User: The target is a nucleotidyltransferase from Mycobacteriaceae.

Target sequence: MTLPPCDGTFAALPYRDAPYPATLNEIEAHFVDAAPESTRHRRALIMRALRLHVDIVTTLASKHGTAVRIFLDGGFITWKPKAPRDADLVVLVPPAAYPHFVQPPLFPLWTLSEVGATLGQGGGEVHAEVLRPGFGLADCYVNPDLPTSRRTWHETWSAARDLSTDNVVEGPHKGYIEVVNDHG

Starting binder: GRWIRLTFKDPKGRRRTYTIPFLDDSLTNEQMVQIVDERLKKKYPGLSEAERARIVSVAKLVIDAQ

Structure prediction before any mutation:
């Protein structure tokens, strides 16, 4: 699908009541090649991480005889002059296949929260920072593909950020992407 | 007795502090780690296996360092 310009109030895709279907090549053309020049190097790195992550996840899905849906959001899919840190992804997996995606060898595919532990009576403490896939170039969550999951992500990713304050502006203000194959 | 205090995000993204007492002074480090895992499973059943395993691994580091 041809993606519209991100030249409105939020530098983002116009709001849509469903995600924009786009191939990885269409995403690269729009959010690397056509993006502000000062951000292109960072965006190219993110795009390489995105391609690898999608390949791994779809290969895993194929191995288990299932298919996943991959949605993309965040500062990467904007034309903001500030370079994005990462691509924000969610992978929706059919509920019957979901356990295959959360096994320990696959934990590096998913964003894991920071953790602290303190052992009392002078035992010390440890803190582990947030772990993001792709050397921090991807921020990716995996959920079962349920109507409630789809609605929650639609609402979350339709909210925009004010360009000057970076505060969330609630409501249906911007669009987001579903990553699709280029064959119909 | 001894205790461990864990800080992490729950399945809804809220920061949680959860303290687990070790009521038996004779527990081995391995037994303490097993207690942490079982208590997290019961208290926070909505945590993914990945998130629980990460919390347990950080707990093990501090337990083994004593």
């Amino acid at each position: 699908m041809t993606l519209p310009p991100c030249d409105g109030t939020f530098a983002a895709l116009p709001y849509r009541d469903a995600p924009y279907p786009a191939t990885l090549n269409e995403i690269e053309a729009h959010f690397v090649d056509a993006a502000p020049e000062s951000t292109r190097h960072r965006r190219a790195l993110i795009m390489r991480a995105l391609r690898l992550h999608v390949d791994i996840v779809t290969t895993l899905a194929s191995k288990h005889g299932t298919a996943v849906r991959i949605f993309l959001d965040g500062g990467f899919i904007t034309w903001k002059p500030k370079a994005p840190r990462d691509a924000d992804l969610v992978v929706l997996v059919p509920p019957a296949a979901y356990p295959h995606f959360v096994q320990p060898p696959l934990f590096p595919l998913w964003t894991l929260s920071e953790v602290g532990a303190t052992l009392g009576q002078g035992g010390g403490e440890v803190h582990a920072e947030v772990l993001r896939p792709g050397f921090g170039l991807a921020d990716c969550y995996v959920n079962p593909d349920l109507p409630t999951s789809r609605r929650t992500w639609h609402e979350t990713w339709s909210a925009a950020r004010d360009l000057s304050t970076d505060n969330v502006v609630e409501g249906p203000h911007k669009g987001y992407i579903e990553v699709v194959n280029d064959h119909g | 007795g001894r205790w461990i205090r864990l800080t992490f995000k729950d399945p809804k993204g809220r920061r949680r502090t959860y303290t687990i007492p070790f009521l038996d002074d004779s527990l081995t480090n391995e037994q303490m780690v097993q207690i942490v895992d079982e208590r997290l499973k019961k208290k926070y059943p909505g945590l993914s296996e990945a998130e629980r395993a990460r919390i347990v691994s950080v707990a093990k580091l501090v337990i083994d360092a004593q």

Reply: Every structure and outcome here comes from prediction, and no affinity is measured.

User: If the starting binder, our parent, acquires A50E, E51Q and R54Q, which way does binding move?

Reply: Sharply downward, most likely, so the parent stays. On its second helix, Ala50 packs against target Phe107, while Glu51 and Arg54 touch target Leu112 and hydrogen-bond to the backbone of Ser113. Arg54 also reaches target Val115 and Glu129. The variant has no reliable pose, so blame cannot be divided among the swaps.

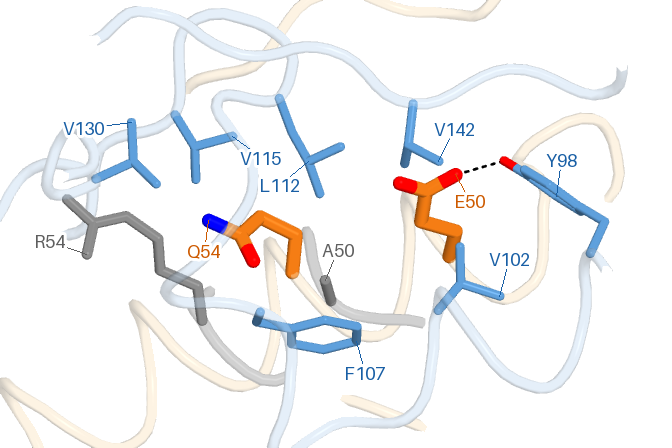
R54Q and A50E near target Phe107, Leu112 and Val115, with old side chains gray, new ones orange and target residues blue. Each close-up shows one of several predicted models, with close polar atoms joined by dashes; the description keeps to bonds found in a majority of the models.

User: Is the design with R2S, R5E and A59I predicted to be the better binder?

Reply: No, it is predicted worse and is dropped. Binder position 5, in the first strand, keeps its backbone hydrogen bond to target Thr118, while positions 2 and 59 still only graze the target. The contacts don't explain the loss.

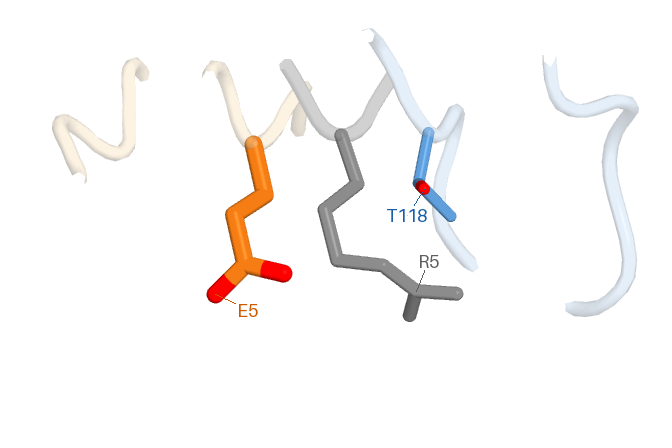
R5E beside target Thr118.

User: Do F22L and I63M make a stronger binder than the parent, or a weaker one?

Reply: Neither; predicted binding is equivalent, and the parent stays. Both positions brush target Leu119 before and after, and such marginal sites seem to accept other hydrophobic side chains.

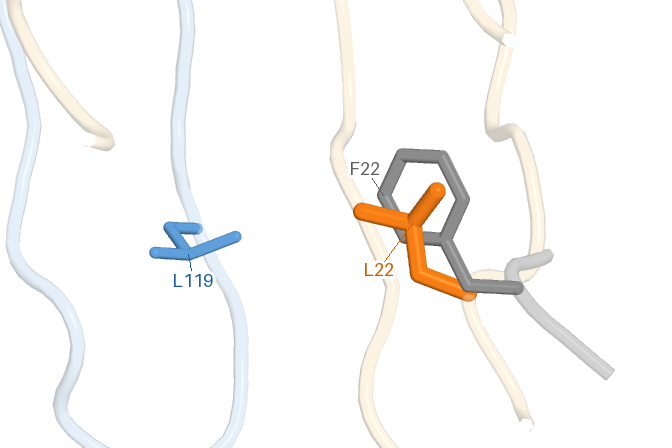
F22L beside target Leu119.

User: Would L6F, E51K and R54H hurt how the binder sticks?

Reply: Yes, they are predicted to hurt badly, and are discarded. The parent's Leu6 rests on target Ala117, and its Glu51 and Arg54 hold the loop at target Leu112 and Ser113. Extra bulk, a reversed charge or shorter reach could each disturb this, but no dependable pose emerges to tell them apart.

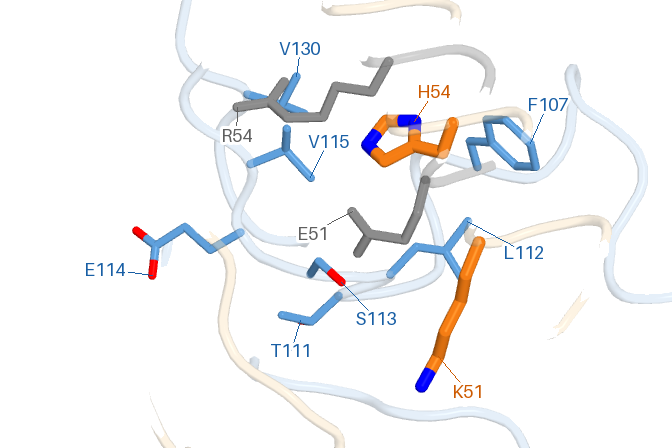
R54H and E51K near target Leu112, Ser113 and Glu114.

User: Do F8Y and I55V tighten or loosen the modelled complex?

Reply: Neither, so the parent is retained. The binder's smaller Val55 packs on target Val115 as Ile55 does, and Tyr8, like Phe8, only skims the target. Binder Glu51 adds a hydrogen bond to target Ser113 without evident benefit.

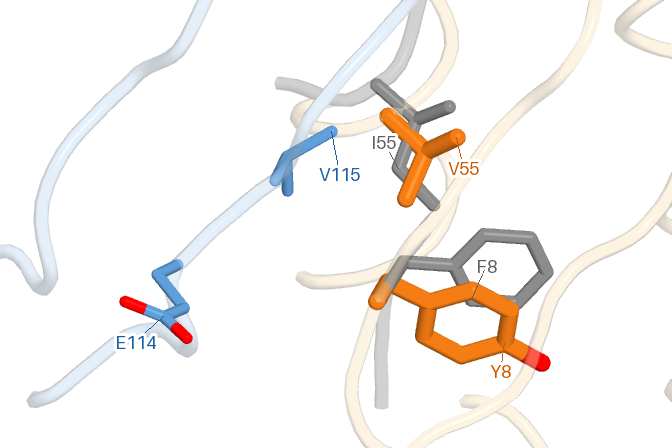
F8Y and I55V beside target Glu114 and Val115.

User: Predict the effect of A50P, R54H and V62P on complex formation.

Reply: It is predicted to be strongly disfavoured, and the parent stands. No credible pose remains. All these positions lie in the binder's second helix, where Val62 normally nestles against target Leu119 and Gly124 through Val126. Proline lacks the amide hydrogen a helix needs and may distort it, though losing Arg54 could also matter.

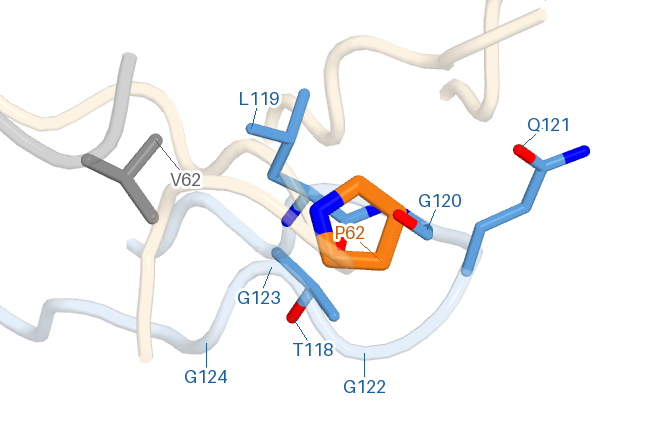
V62P, laid onto the parent's pose, near target Leu119 and Gly124.

User: Suppose the parent acquires E49I and A50R. Where does binding go?

Reply: Far downward, most likely, so neither is kept. Binder Glu49 grazes target Val102 and Phe107, and Ala50 sits against Phe107. A long, charged arginine may not fit that hydrophobic spot, but the variant cannot be placed with confidence and neither swap is tested alone.

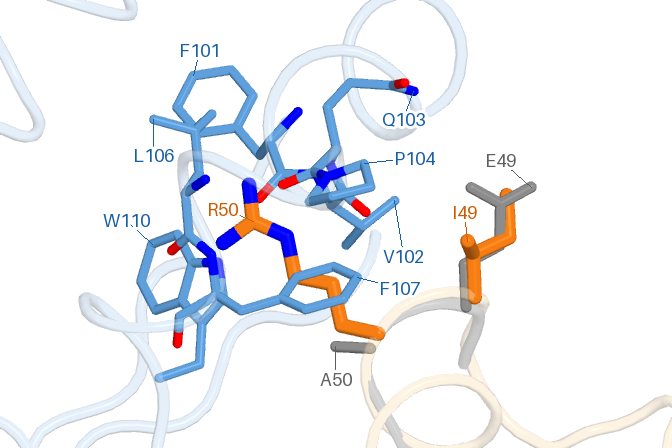
A50R and E49I, laid onto the parent's pose, near target Val102 and Phe107.

User: Is a design carrying R15Y, F22M and L61I predicted to bind better?

Reply: No, it is predicted comparable, leaving the parent in place. On the binder's second strand, Tyr15 replaces a salt bridge to target Glu114 with a hydrogen bond and packing. Met22 loses a faint touch on target Leu119, and Ile61 still meets target Val126. The salt bridge looks replaceable.

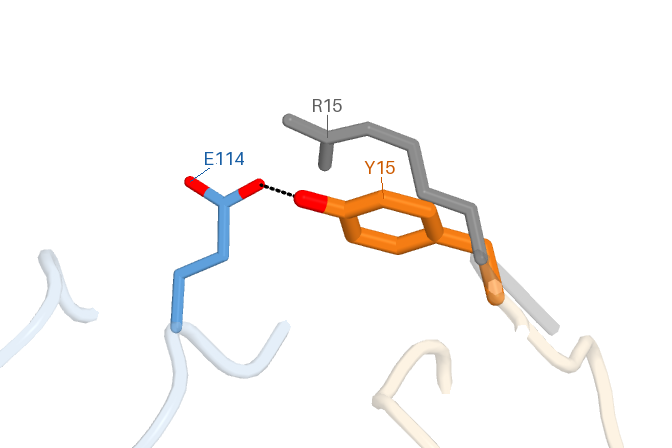
R15Y beside target Glu114.

User: Which describes the design with Q34R, A53E and R54W: stronger or weaker?

Reply: Much stronger, by prediction, and it becomes the parent. Binder Trp54 keeps arginine's contacts with target Leu112, Val115 and the Ser113 backbone, gives up the hydrogen bond to Glu129, and adds packing on Phe107, Ala128 and Leu131. Binder Val58 gains target Ala128 and Val62 gains Ala117, while Glu51 leaves Leu112.

Binder Arg34 makes no lasting contact, and Glu53 packs on target Phe107 as alanine does. A broad aromatic ring filling a hydrophobic patch is thus the likeliest explanation, although the swap is not isolated.

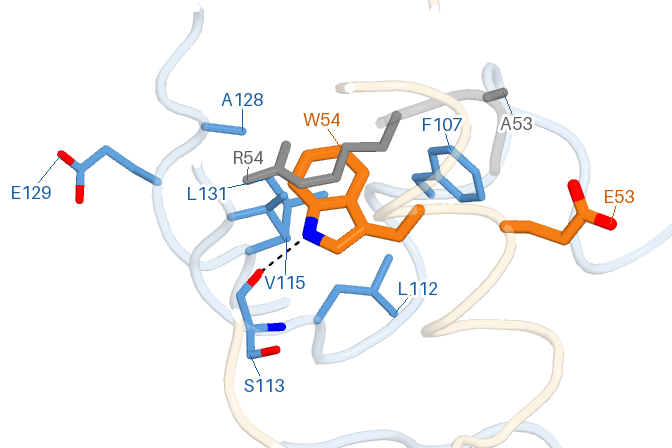
R54W and A53E among target Phe107, Leu112, Val115, Ala128 and Leu131.

User: Would E49Q and A50G harm binding?

Reply: Yes, harm is predicted, so they are dropped. In this parent, Glu49 packs on target Tyr98 and Ala50 on Val102. Gln49 shifts to Val102, and Gly50 hardly reaches the target. Binder Glu53 also loses target Phe107, and Trp54 loses Leu131. Glycine removes a methyl group and favours helices less, which may unsettle this region.

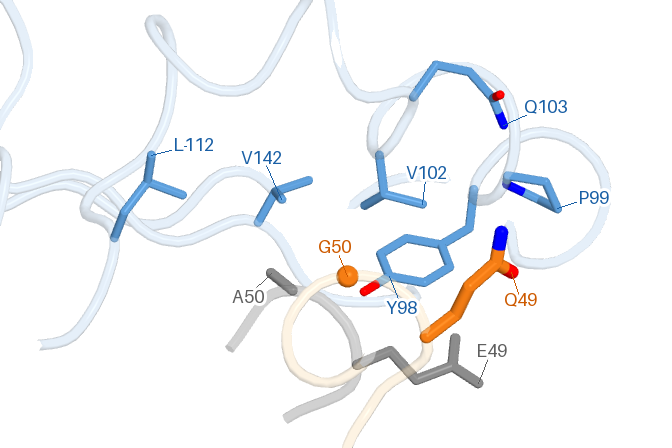
A50G and E49Q near target Tyr98 and Val102.

User: In the model, do N29S and D37A tighten or loosen the complex?

Reply: They tighten the modelled complex, giving a new parent. Both lie in the binder's first helix, without steady target contact before or after. Elsewhere, binder Lys9 gains packing on target Ser113 and Val62 loses Val126. The contacts leave the gain unexplained.

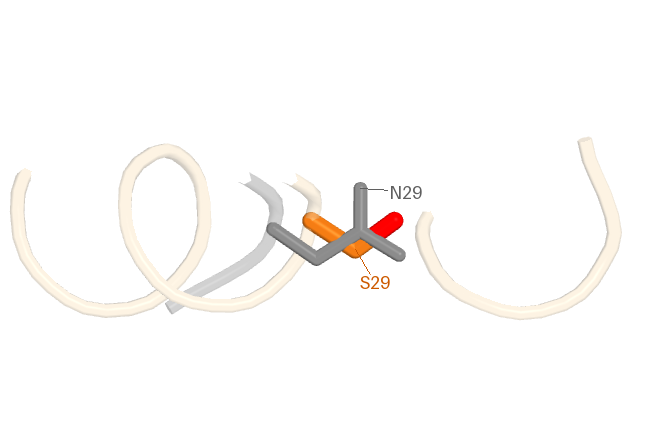
N29S, with no target residue close enough to draw.

User: What is the forecast for complex formation with R15K?

Reply: It is predicted to be unaffected, so Arg15 stays. That arginine now hydrogen-bonds to the backbone of target Glu114, whereas lysine makes no persistent contact. The bond apparently contributes little.

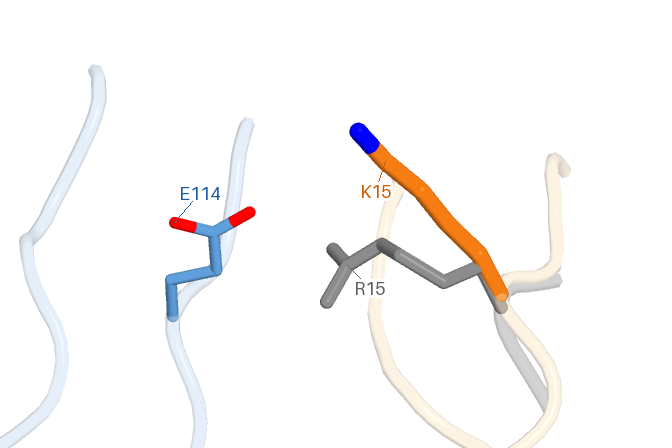
R15K near target Glu114.

User: If the parent takes on I4K, L6A and V58I, how does binding shift?

Reply: Steeply downward, most likely, and the parent is unchanged. In the binder's first strand, Ile4 skims target Ala117 through Leu119, and Leu6 packs on Ala117. Helical Val58 fits against target Val115, Val126 and Ala128. Added charge, a cavity or crowding might each spoil this hydrophobic fit, but there is no trustworthy pose to inspect.

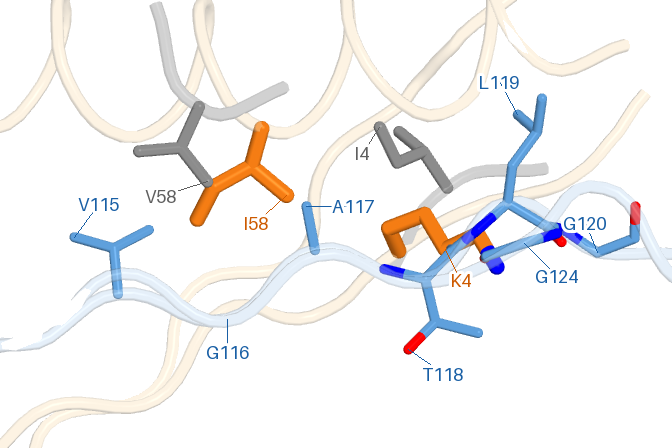
V58I and I4K, laid onto the parent's pose, near target Val115, Ala117 and Leu119.

User: Is the design with L6I, E51M and V62I predicted to outperform the parent?

Reply: No, it is predicted far worse and is set aside, again without a convincing pose. Methionine cannot reproduce binder Glu51's hydrogen bonds to target Ser113. Binder Leu6 and Val62 both pack on target Ala117, where even modest changes of shape might fit poorly. Any of these could be responsible.

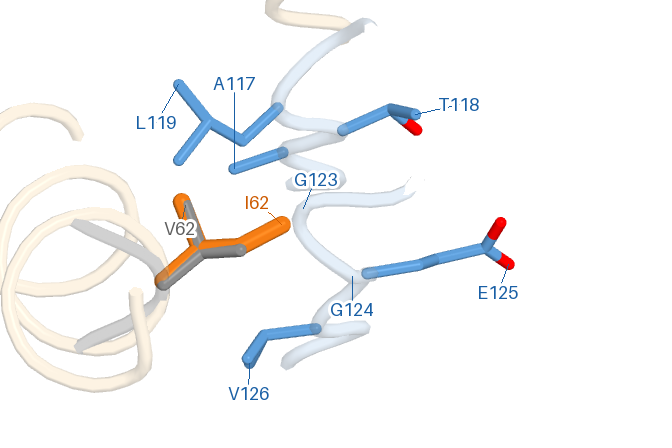
V62I, laid onto the parent's pose, near target Ala117, Leu119 and Gly124.

User: Does R5K give a stronger binder or a weaker one?

Reply: Neither; it is expected to bind equivalently, and Arg5 stays. Lysine keeps both the packing and the backbone hydrogen bond with target Thr118. Both residues are long and positive, and strand pairing runs through the main chain.

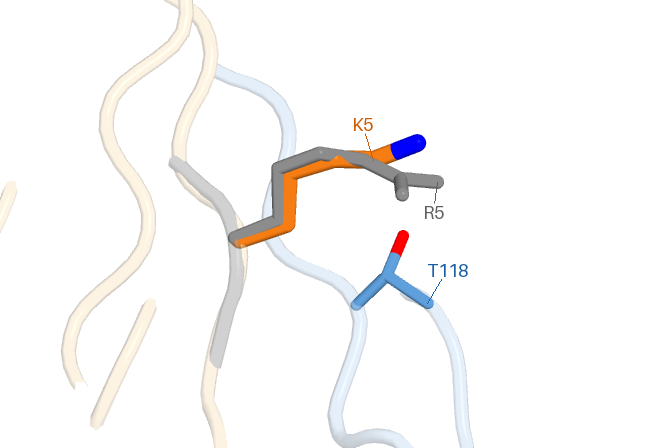
R5K beside target Thr118.

User: Would L61R hurt the binder's grip?

Reply: No, it is predicted to help, and this design becomes the parent. Binder Arg61 packs on target Val126 as leucine does, and neighbouring Val62 regains its contact with Val126. Perhaps this position suits a side chain that packs with its stem and exposes a polar tip to water.

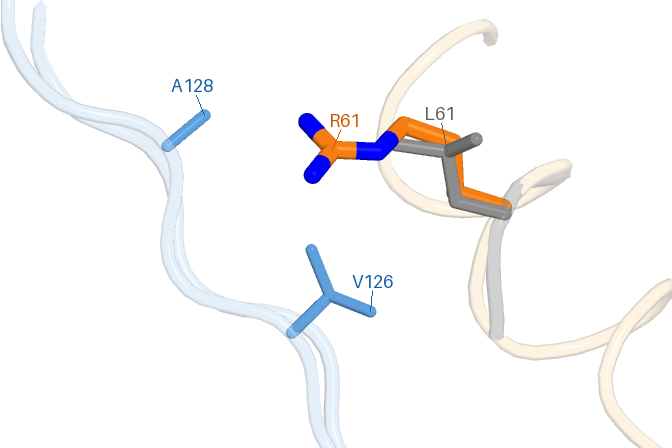
L61R near target Val126 and Ala128.

User: Do W3M and S48H make the computed complex tighter or looser?

Reply: The computed complex loosens, so the parent stays. Binder Met3 keeps the backbone hydrogen bond to target Gly120 but loses tryptophan's packing there. His48, like serine, only grazes target Asn143. New contacts from binder Phe22 to target Leu119 and from Ala50 to Tyr98 do not compensate. The missing flat ring over glycine is a plausible cause.

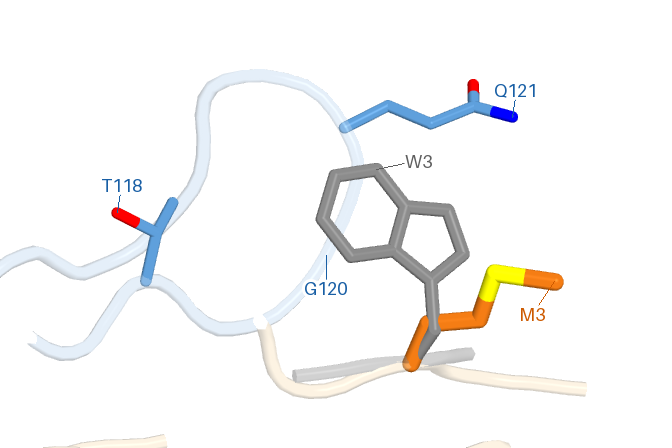
W3M near target Thr118, Gly120 and Gln121.

User: Predict how E53A and R61Q affect complex formation.

Reply: They are predicted to leave it unaffected, and are not adopted. Binder Ala53 still packs on target Phe107, and Gln61 on Val126. Neither charge seems essential, which fits a polar tip sufficing at 61 and Trp54 driving the earlier gain.

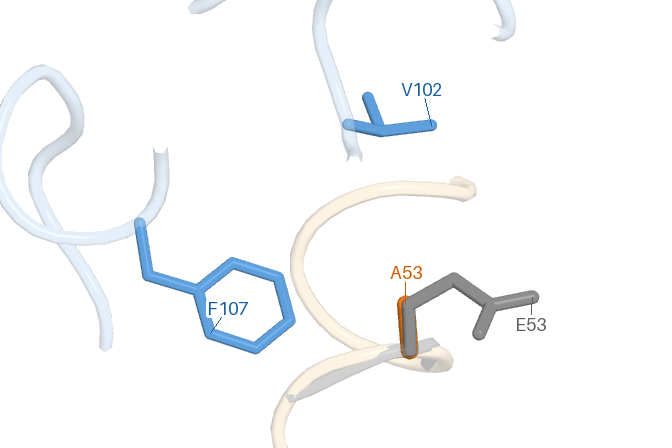
E53A near target Val102 and Phe107.

User: Which design is best overall?

Reply: The one carrying N29S, Q34R, D37A, A53E, R54W and L61R, which is predicted to bind far better than the start and has a confidently modelled interface.

Final binder: GRWIRLTFKDPKGRRRTYTIPFLDDSLTSEQMVRIVAERLKKKYPGLSEAEREWIVSVAKRVIDAQ

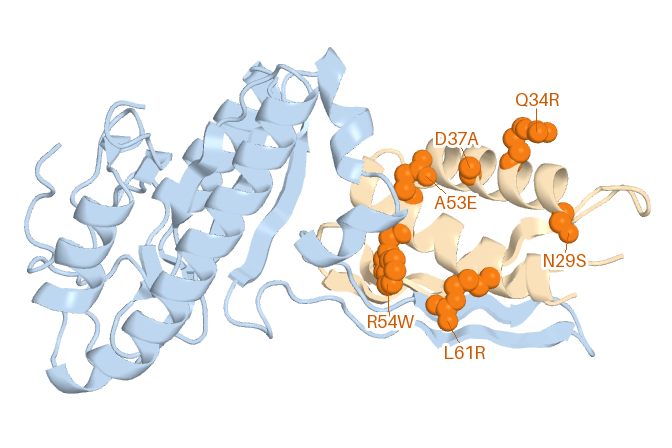
The final complex, with the target pale blue, the binder pale orange and side chains that differ from the start as orange spheres.

User: What does this target want from a binder?

Reply: The predictions favor a strand paired with the target and a helix covering the adjacent hydrophobic surface. Binder Trp3, Arg5 and Thr7 make backbone hydrogen bonds to target Gly120, Thr118 and Gly116. Tryptophan appears useful at 3, arginine or lysine serves at 5, and Leu6 covers target Ala117.

On the helix, they favor tryptophan at 54, spanning target Phe107, Leu112, Val115, Ala128 and Leu131. Around it sit a small alanine at 50, glutamate at 51 to bond with target Ser113, isoleucine or valine at 55, compact valines at 58 and 62, and arginine or glutamine at 61 against target Val126. Binder positions 15, 22, 53 and 63 look tolerant, and Ser29 with Ala37 is favored for unclear reasons.

The predictions argue against prolines in this helix, glutamine or histidine at 54, glutamate at 5, and replacing Leu6, Ala50, Glu51, Val58 or Val62. Those warnings all come from combined swaps, so each marks a suspect rather than an established cause.